# Side-chain substitutions in a nanobody against an HPt domain

The target is the HPt domain-containing protein from Monoglobus pectinilyticus.

Target sequence: MTIIEFWDELGIDKDEVSARFVGNMDLAAKCTMKYIDDNTFNELQTAMAEQNYSGIEIAAHTLKGVAGNLGFSEIQKIGQRMVDNVRANIYDSLDEDFEKLKIEQKKVCELAKQL

Starting nanobody (VHH), numbered sequentially along the chain: EVQLVESGGGLVQPGGSLRLSCAASGRTTSRFLAGWFRQAPGQEREFVALILLPLSVTDYSDSAKGRFTISRDNAKNTVYLQMNSLKPEDTGVYFCAATFMTEKTESYWGQGTQVTVSS

This is the structural model for those sequences.
Amino acid sequence: MTIIEFWDELGIDKDEVSARFVGNMDLAAKCTMKYIDDNTFNELQTAMAEQNYSGIEIAAHTLKGVAGNLGFSEIQKIGQRMVDNVRANIYDSLDEDFEKLKIEQKKVCELAKQL
Amino acid sequence: EVQLVESGGGLVQPGGSLRLSCAASGRTTSRFLAGWFRQAPGQEREFVALILLPLSVTDYSDSAKGRFTISRDNAKNTVYLQMNSLKPEDTGVYFCAATFMTEKTESYWGQGTQVTVSS
């Protein structure tokens, strides 16, 4: 599976995302795989289990930033909501948001195995 | 408005080393990618090295692997390319590029810096 086919399967705007890699498709695929292999999602899961709100903010902020630039808009949106809520000392929706985030992350990771 | 300024190019013997710098001015937050490309006379611009700044992950062209290292200094908003074991085929104009994390895609190029490796 090419990175272009991967973007098509996820409904990602390939023109917008490819511009972020200066048209280098091999680099886009490598950055996607580095995102999948990165420990940030596991760090977020650990912080959620420990109710470590500072850790939740840090991990969610990193995740949303990278995911957004890779075209994973729903992960970006959920991650931003988690960051905003922690910064406002609002914790009651974090579990629900994290469950939604897990679904989106799994969807991306399963498809990325075919790159 | 973002400006990228390359420096550090010059003339060097085969086997020598150079360190290129790419300083960013203007809006420097939300940087996503920074990288180096090069162009020899009569050829297309080609990828050399890139860094994915939020994760500090790097990648290199086959010709750069093992000889070149991309790095950054966030305090100076500067990205570096350390070039070792230079060969005549590395001769060209080296361009810095950067992409920023915004709602719309913004990519910028520097003016280029000449690297000449002469036997």

All structures and outcomes here come from computer prediction, and none has been confirmed by experiment.

## 1. L50F and T99K

Together, L50F and T99K are predicted to diminish binding. In the starting design, our first template, CDR2 Leu50 rests against target Leu27, while CDR3 Thr99 touches target Arg20 and hydrogen bonds to its backbone. The variant cannot be placed reliably. Phenylalanine adds bulk and lysine brings positive charge near an arginine, so either could be responsible.

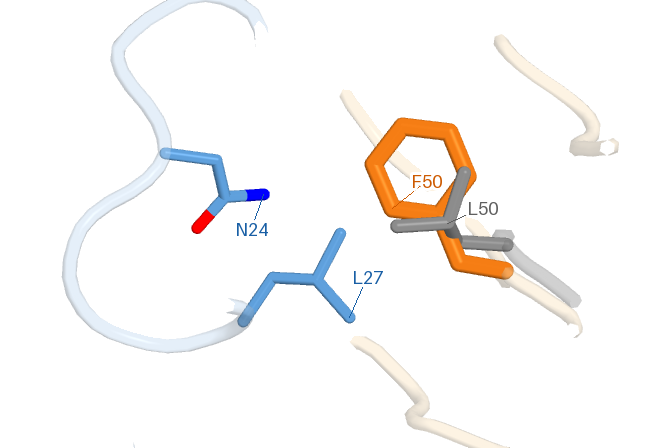
L50F near target Asn24 and Leu27, with the old side chain in gray, the new one in orange and target residues in blue. Here and below, any dashes link polar atoms that lie close in one sampled model; only those that persist from model to model count as bonds in the text.

## 2. L33G and L55T

The variant carrying L33G and L55T scores below the template. CDR1 Leu33 normally meets target Phe21, and CDR2 Leu55 meets target Val66. Both substitutions remove hydrophobic surface, which may explain why no dependable binding arrangement emerges, although their effects cannot be separated.

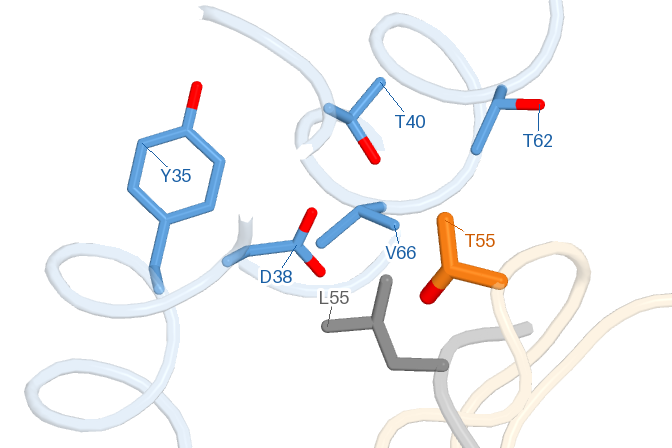
L55T with target Tyr35, Asp38, Thr40, Thr62 and Val66.

## 3. L52N and E103D

L52N with E103D is predicted to boost binding greatly, and this variant becomes the template. In CDR2, Asn52 keeps the contact that leucine made with target Cys31. In CDR3, Glu103 only grazed target Glu16, and the shorter Asp103 has no consistent partner.

Nearby, binder Leu55 gains contact with target Cys31 and binder Val57 with target Leu27, though binder Asp59 now approaches the like-charged target Asp26. Closer seating of CDR2 may explain the gain, but neither substitution can be credited alone.

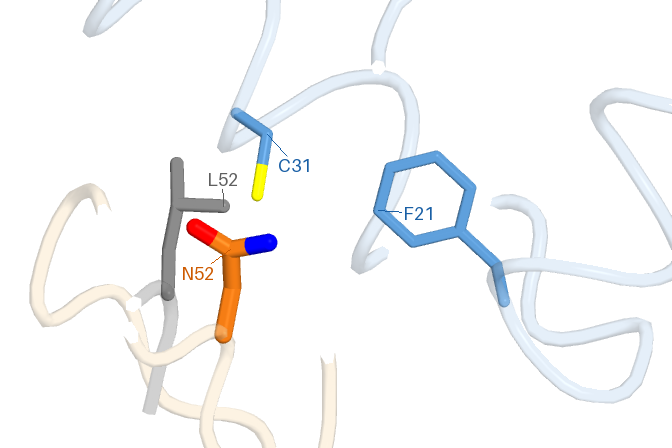
L52N with target Phe21 and Cys31.

## 4. L55P and T99F

Combining L55P and T99F is predicted to be strongly deleterious. The template's Leu55 now spans target Cys31, Lys34 and Val66, and its Thr99 still engages the backbone of target Arg20. The variant's position on the target is uncertain. Proline shortens the side chain and constrains the loop, making it a plausible cause, but phenylalanine may contribute.

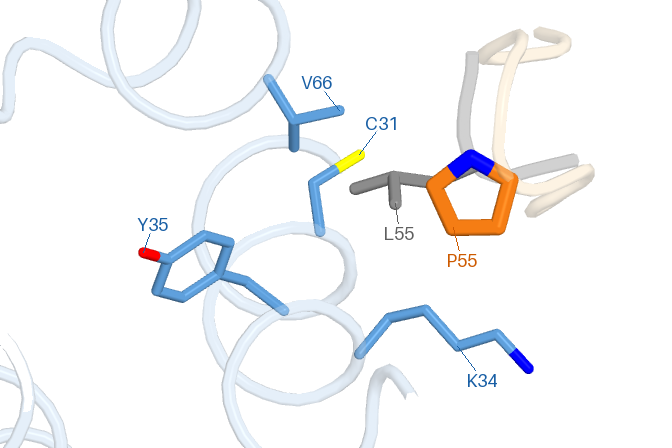
L55P, laid onto the template's pose, with target Cys31, Lys34, Tyr35 and Val66.

## 5. V57S

On its own, V57S scores far below the template. CDR2 Val57 lies against Leu27, Lys30, Cys31 and Lys34, along one face of a target helix. Despite their charged tips, lysines have hydrocarbon stems that suit a nonpolar neighbor. Small, polar serine probably covers this surface poorly, and the complex is no longer modelled with confidence.

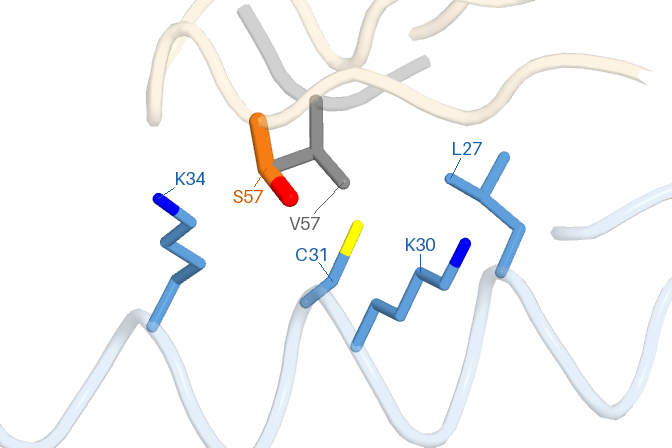
V57S with target Leu27, Lys30, Cys31 and Lys34.

## 6. T99Y

T99Y is predicted to be neutral, so the template stays. Binder Tyr99 reaches Val22 in a target loop, giving up threonine's contact and backbone hydrogen bond with target Arg20. Binder Thr105 also loses its contact and hydrogen bond with that arginine. The new hydrophobic contact may offset these losses. Since a large ring fits at position 99, bulk there is a less likely explanation for variant 4.

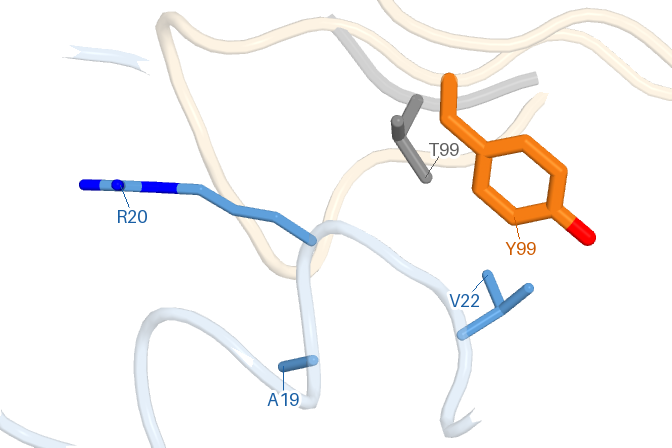
T99Y with target Ala19, Arg20 and Val22.

## 7. F32Y

The substitution F32Y is predicted to diminish binding. CDR1 Phe32 sits among target Arg20, Phe21 and Asn69. Tyrosine retains the arginine and asparagine contacts but loses Phe21. Its added hydroxyl may shift the ring away from this aromatic partner.

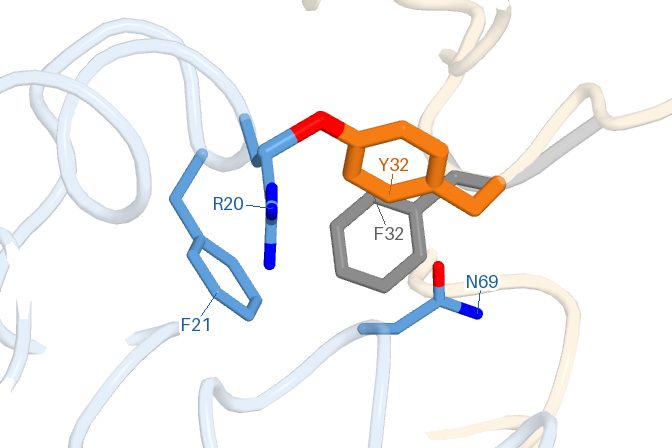
F32Y with target Arg20, Phe21 and Asn69.

## 8. N52R and T99S

With N52R and T99S, the variant scores far below the template. Binder Asn52 had touched target Cys31 and binder Thr99 had bonded to the backbone of target Arg20, but now no reliable complex is found. Position 99 tolerated losing that bond in variant 6, so suspicion falls on the long, charged arginine at position 52, though it is not tested alone.

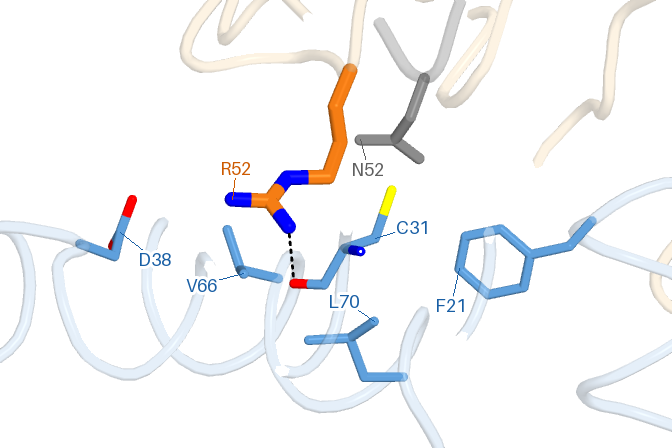
N52R with target Phe21, Cys31, Asp38, Val66 and Leu70.

## 9. V57G

V57G is predicted to be highly deleterious. Glycine removes the binder side chain that covered target Leu27, Lys30, Cys31 and Lys34, and the nanobody's placement becomes uncertain. Together with the serine result, this suggests that position 57 needs nonpolar volume against the helix.

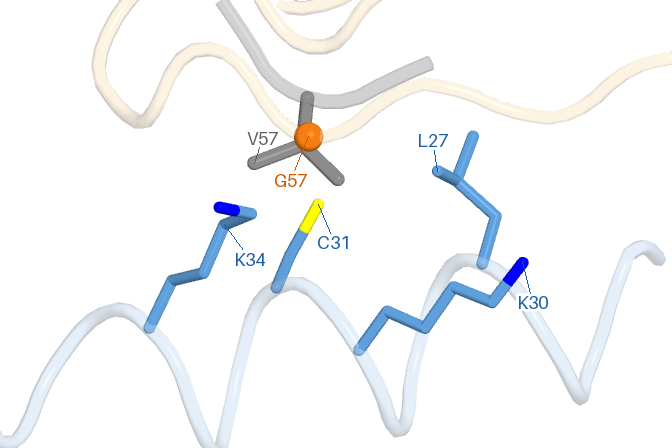
V57G with target Leu27, Lys30, Cys31 and Lys34.

## 10. M101Q

M101Q scores level with the template and is not carried forward. In CDR3, glutamine touches target Arg20 and Asn69 just as methionine does. Both side chains are long and flexible, so reach may matter more than hydrophobicity beside these polar residues.

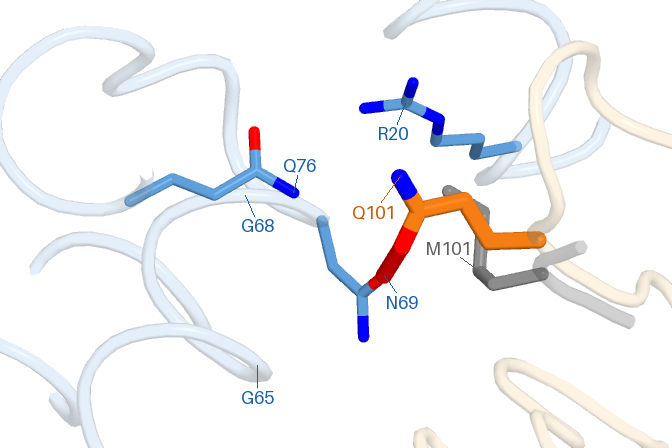
M101Q with target Arg20, Gly65, Gly68, Asn69 and Gln76.

## 11. S107L

S107L is predicted to be beneficial and joins the template. CDR3 Ser107 had no stable target contact, whereas leucine reaches target Val22. Pairing these aliphatic side chains plausibly buries additional hydrophobic surface without sacrificing an interaction at position 107.

Other contacts adjust too. Binder Pro54 meets target Val66, binder Leu55 reaches target Asp38, and binder Met101 moves from target Arg20 to Gly65.

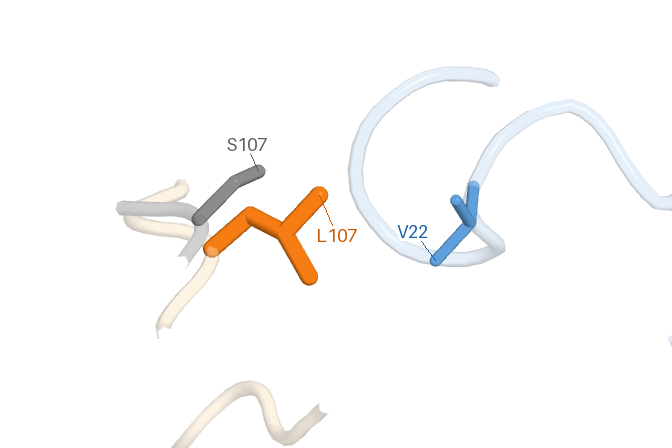
S107L with target Val22.

## 12. F32L

The F32L variant scores below the template. Binder Phe32 currently touches target Phe21 and Asn69; leucine touches Arg20 and Asn69 instead. Binder Pro54 and Met101 also leave target Val66, and Met101 trades target Gly65 for Arg20 and Gly68. A new backbone hydrogen bond between binder Thr105 and target Glu16 apparently does not compensate.

Tyrosine and leucine both lose target Phe21, suggesting that a plain phenyl ring fits this site particularly well.

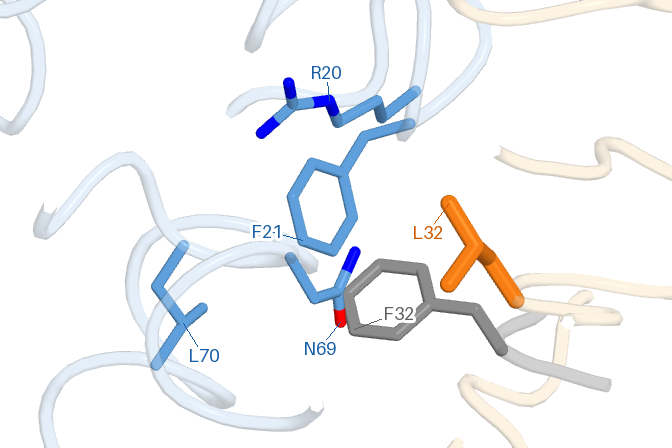
F32L with target Arg20, Phe21, Asn69 and Leu70.

## 13. L50P and V57E

The pair L50P and V57E is predicted to diminish binding sharply. In the template, Leu50 contacts target Asn24 and Leu27, and Val57 covers the adjoining helix face. The variant yields no trustworthy arrangement. Glutamate might seem suited to target Lys30 and Lys34, but it would also put charge against target Leu27 and Cys31. Proline could independently distort the binder's strand, so the cause remains unresolved.

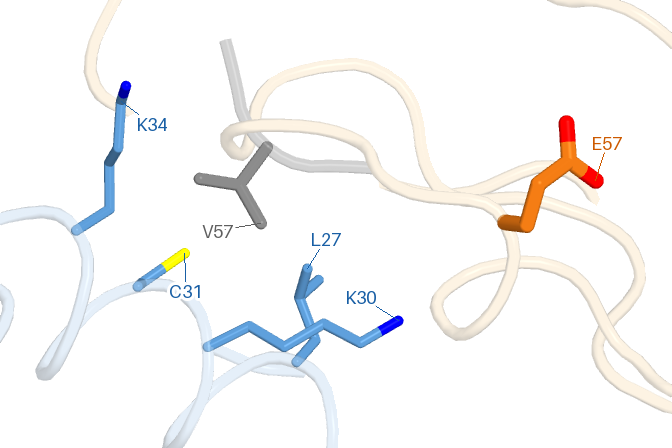
V57E, laid onto the template's pose, with target Leu27, Lys30, Cys31 and Lys34.

## 14. L55R

L55R scores far below the template. Binder Leu55 contacts target Cys31, Lys34, Asp38 and Val66. Arginine keeps Lys34 and forms a salt bridge with Asp38, but abandons Cys31 and Val66. Binder Pro54 and Met101 lose target Val66 as well, with Met101 shifting from target Gly65 to Asn69.

Even with new hydrogen bonds between binder Thr105 and target Glu16, the exchange is unfavorable. An exposed salt bridge probably cannot repay the lost hydrophobic packing.

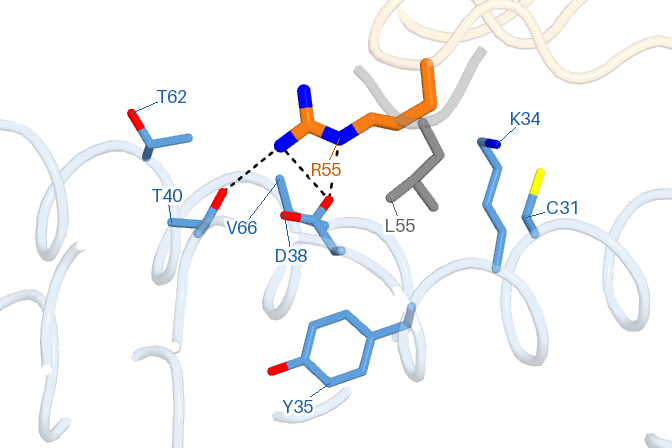
L55R with target Cys31, Lys34, Tyr35, Asp38, Thr40, Thr62 and Val66.

## 15. L50H and P54M

L50H plus P54M is predicted to be deleterious. Binder His50 retains leucine's contacts with target Asn24 and Leu27 and adds a hydrogen bond to Asn24. Binder Met54 extends beyond proline's partner, target Val66, to Gly65 and Asn69.

However, binder Met101 leaves target Gly65 and Val66 for Arg20 and Asn69, and binder Leu55 loses target Asp38. The two methionines may compete for the same surface, but the contacts do not clearly explain the decline or assign it to either substitution.

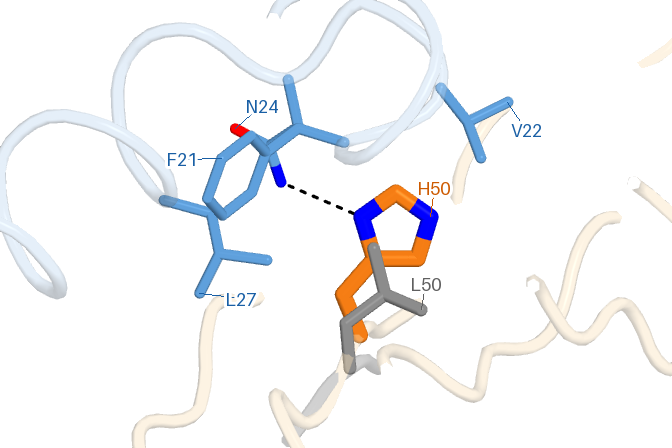
L50H with target Phe21, Val22, Asn24 and Leu27.

## 16. M101N

M101N is predicted to diminish binding. The template's Met101 lies against target Gly65 and Val66, while asparagine only brushes Gly65 and Asn69. Glutamine, with the same amide on a longer chain, was neutral in an earlier template. Insufficient reach is therefore a likelier explanation than polarity.

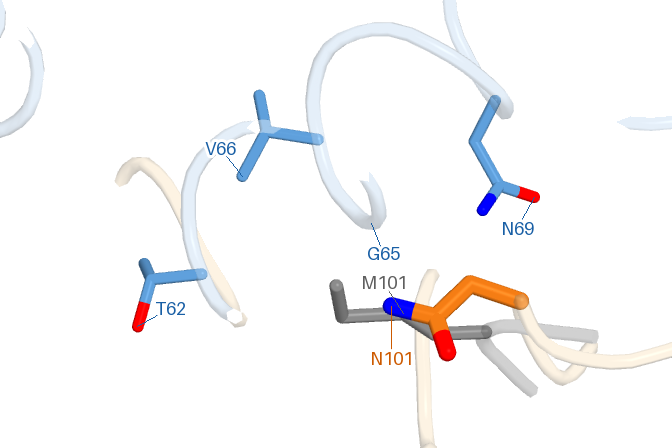
M101N with target Thr62, Gly65, Val66 and Asn69.

## 17. T58G

T58G is predicted to boost binding and is adopted into the template. CDR2 Thr58 made a backbone hydrogen bond with target Lys30, whereas glycine only skims target Leu27 and Lys30. Binder Leu50 also loses target Asn24, binder Val57 loses target Leu27, and binder Met101 loses target Val66.

The gains appear in CDR3, where Met101 adds contact and a backbone hydrogen bond with target Asn69, and Lys104 forms a salt bridge with target Glu16. Local contacts do not explain the improvement, though glycine's flexibility may let the nanobody settle differently.

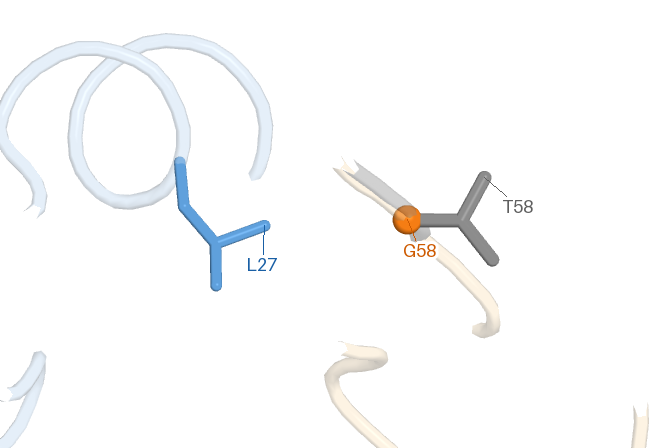
T58G with target Leu27.

## The resulting design

The best design carries L52N, T58G, E103D and S107L. It is predicted to bind far better than the starting nanobody, with a confidently modelled interface.

Final sequence: EVQLVESGGGLVQPGGSLRLSCAASGRTTSRFLAGWFRQAPGQEREFVALINLPLSVGDYSDSAKGRFTISRDNAKNTVYLQMNSLKPEDTGVYFCAATFMTDKTELYWGQGTQVTVSS

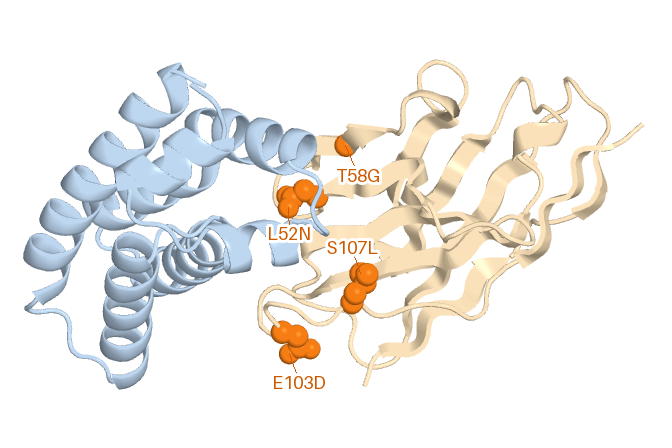
The final complex, with the target in pale blue, the binder in pale orange and the side chains that differ from the start as orange spheres.

## What this target wants from a binder

The predictions favor nonpolar coverage of the target helix bearing Leu27, Cys31 and Lys34, together with nearby Val66. Binder Val57 and Leu55 appear central, since every single substitution tried at either position causes a large predicted loss. They also favor binder Phe32 against target Phe21, Leu107 against target Val22, and a long side chain at binder position 101, methionine or glutamine, near target Asn69.

Binder Asn52 and Asp103 are favored as a pair, and Gly58 seems to help indirectly. Binder position 99 accepts threonine or tyrosine. Binder Leu33 and Leu50 add hydrophobic contacts, but are changed only in combinations, so their individual importance is uncertain. The final model also has salt bridges from binder Asp59 to target Lys30 and from binder Lys104 to target Glu16.

The predictions disfavor shrinking binder position 57, shortening position 101 to asparagine, and replacing Phe32 with tyrosine or leucine. They also argue against trading the hydrophobic contacts of binder Leu55 for a salt bridge, however inviting the target's nearby charge looks.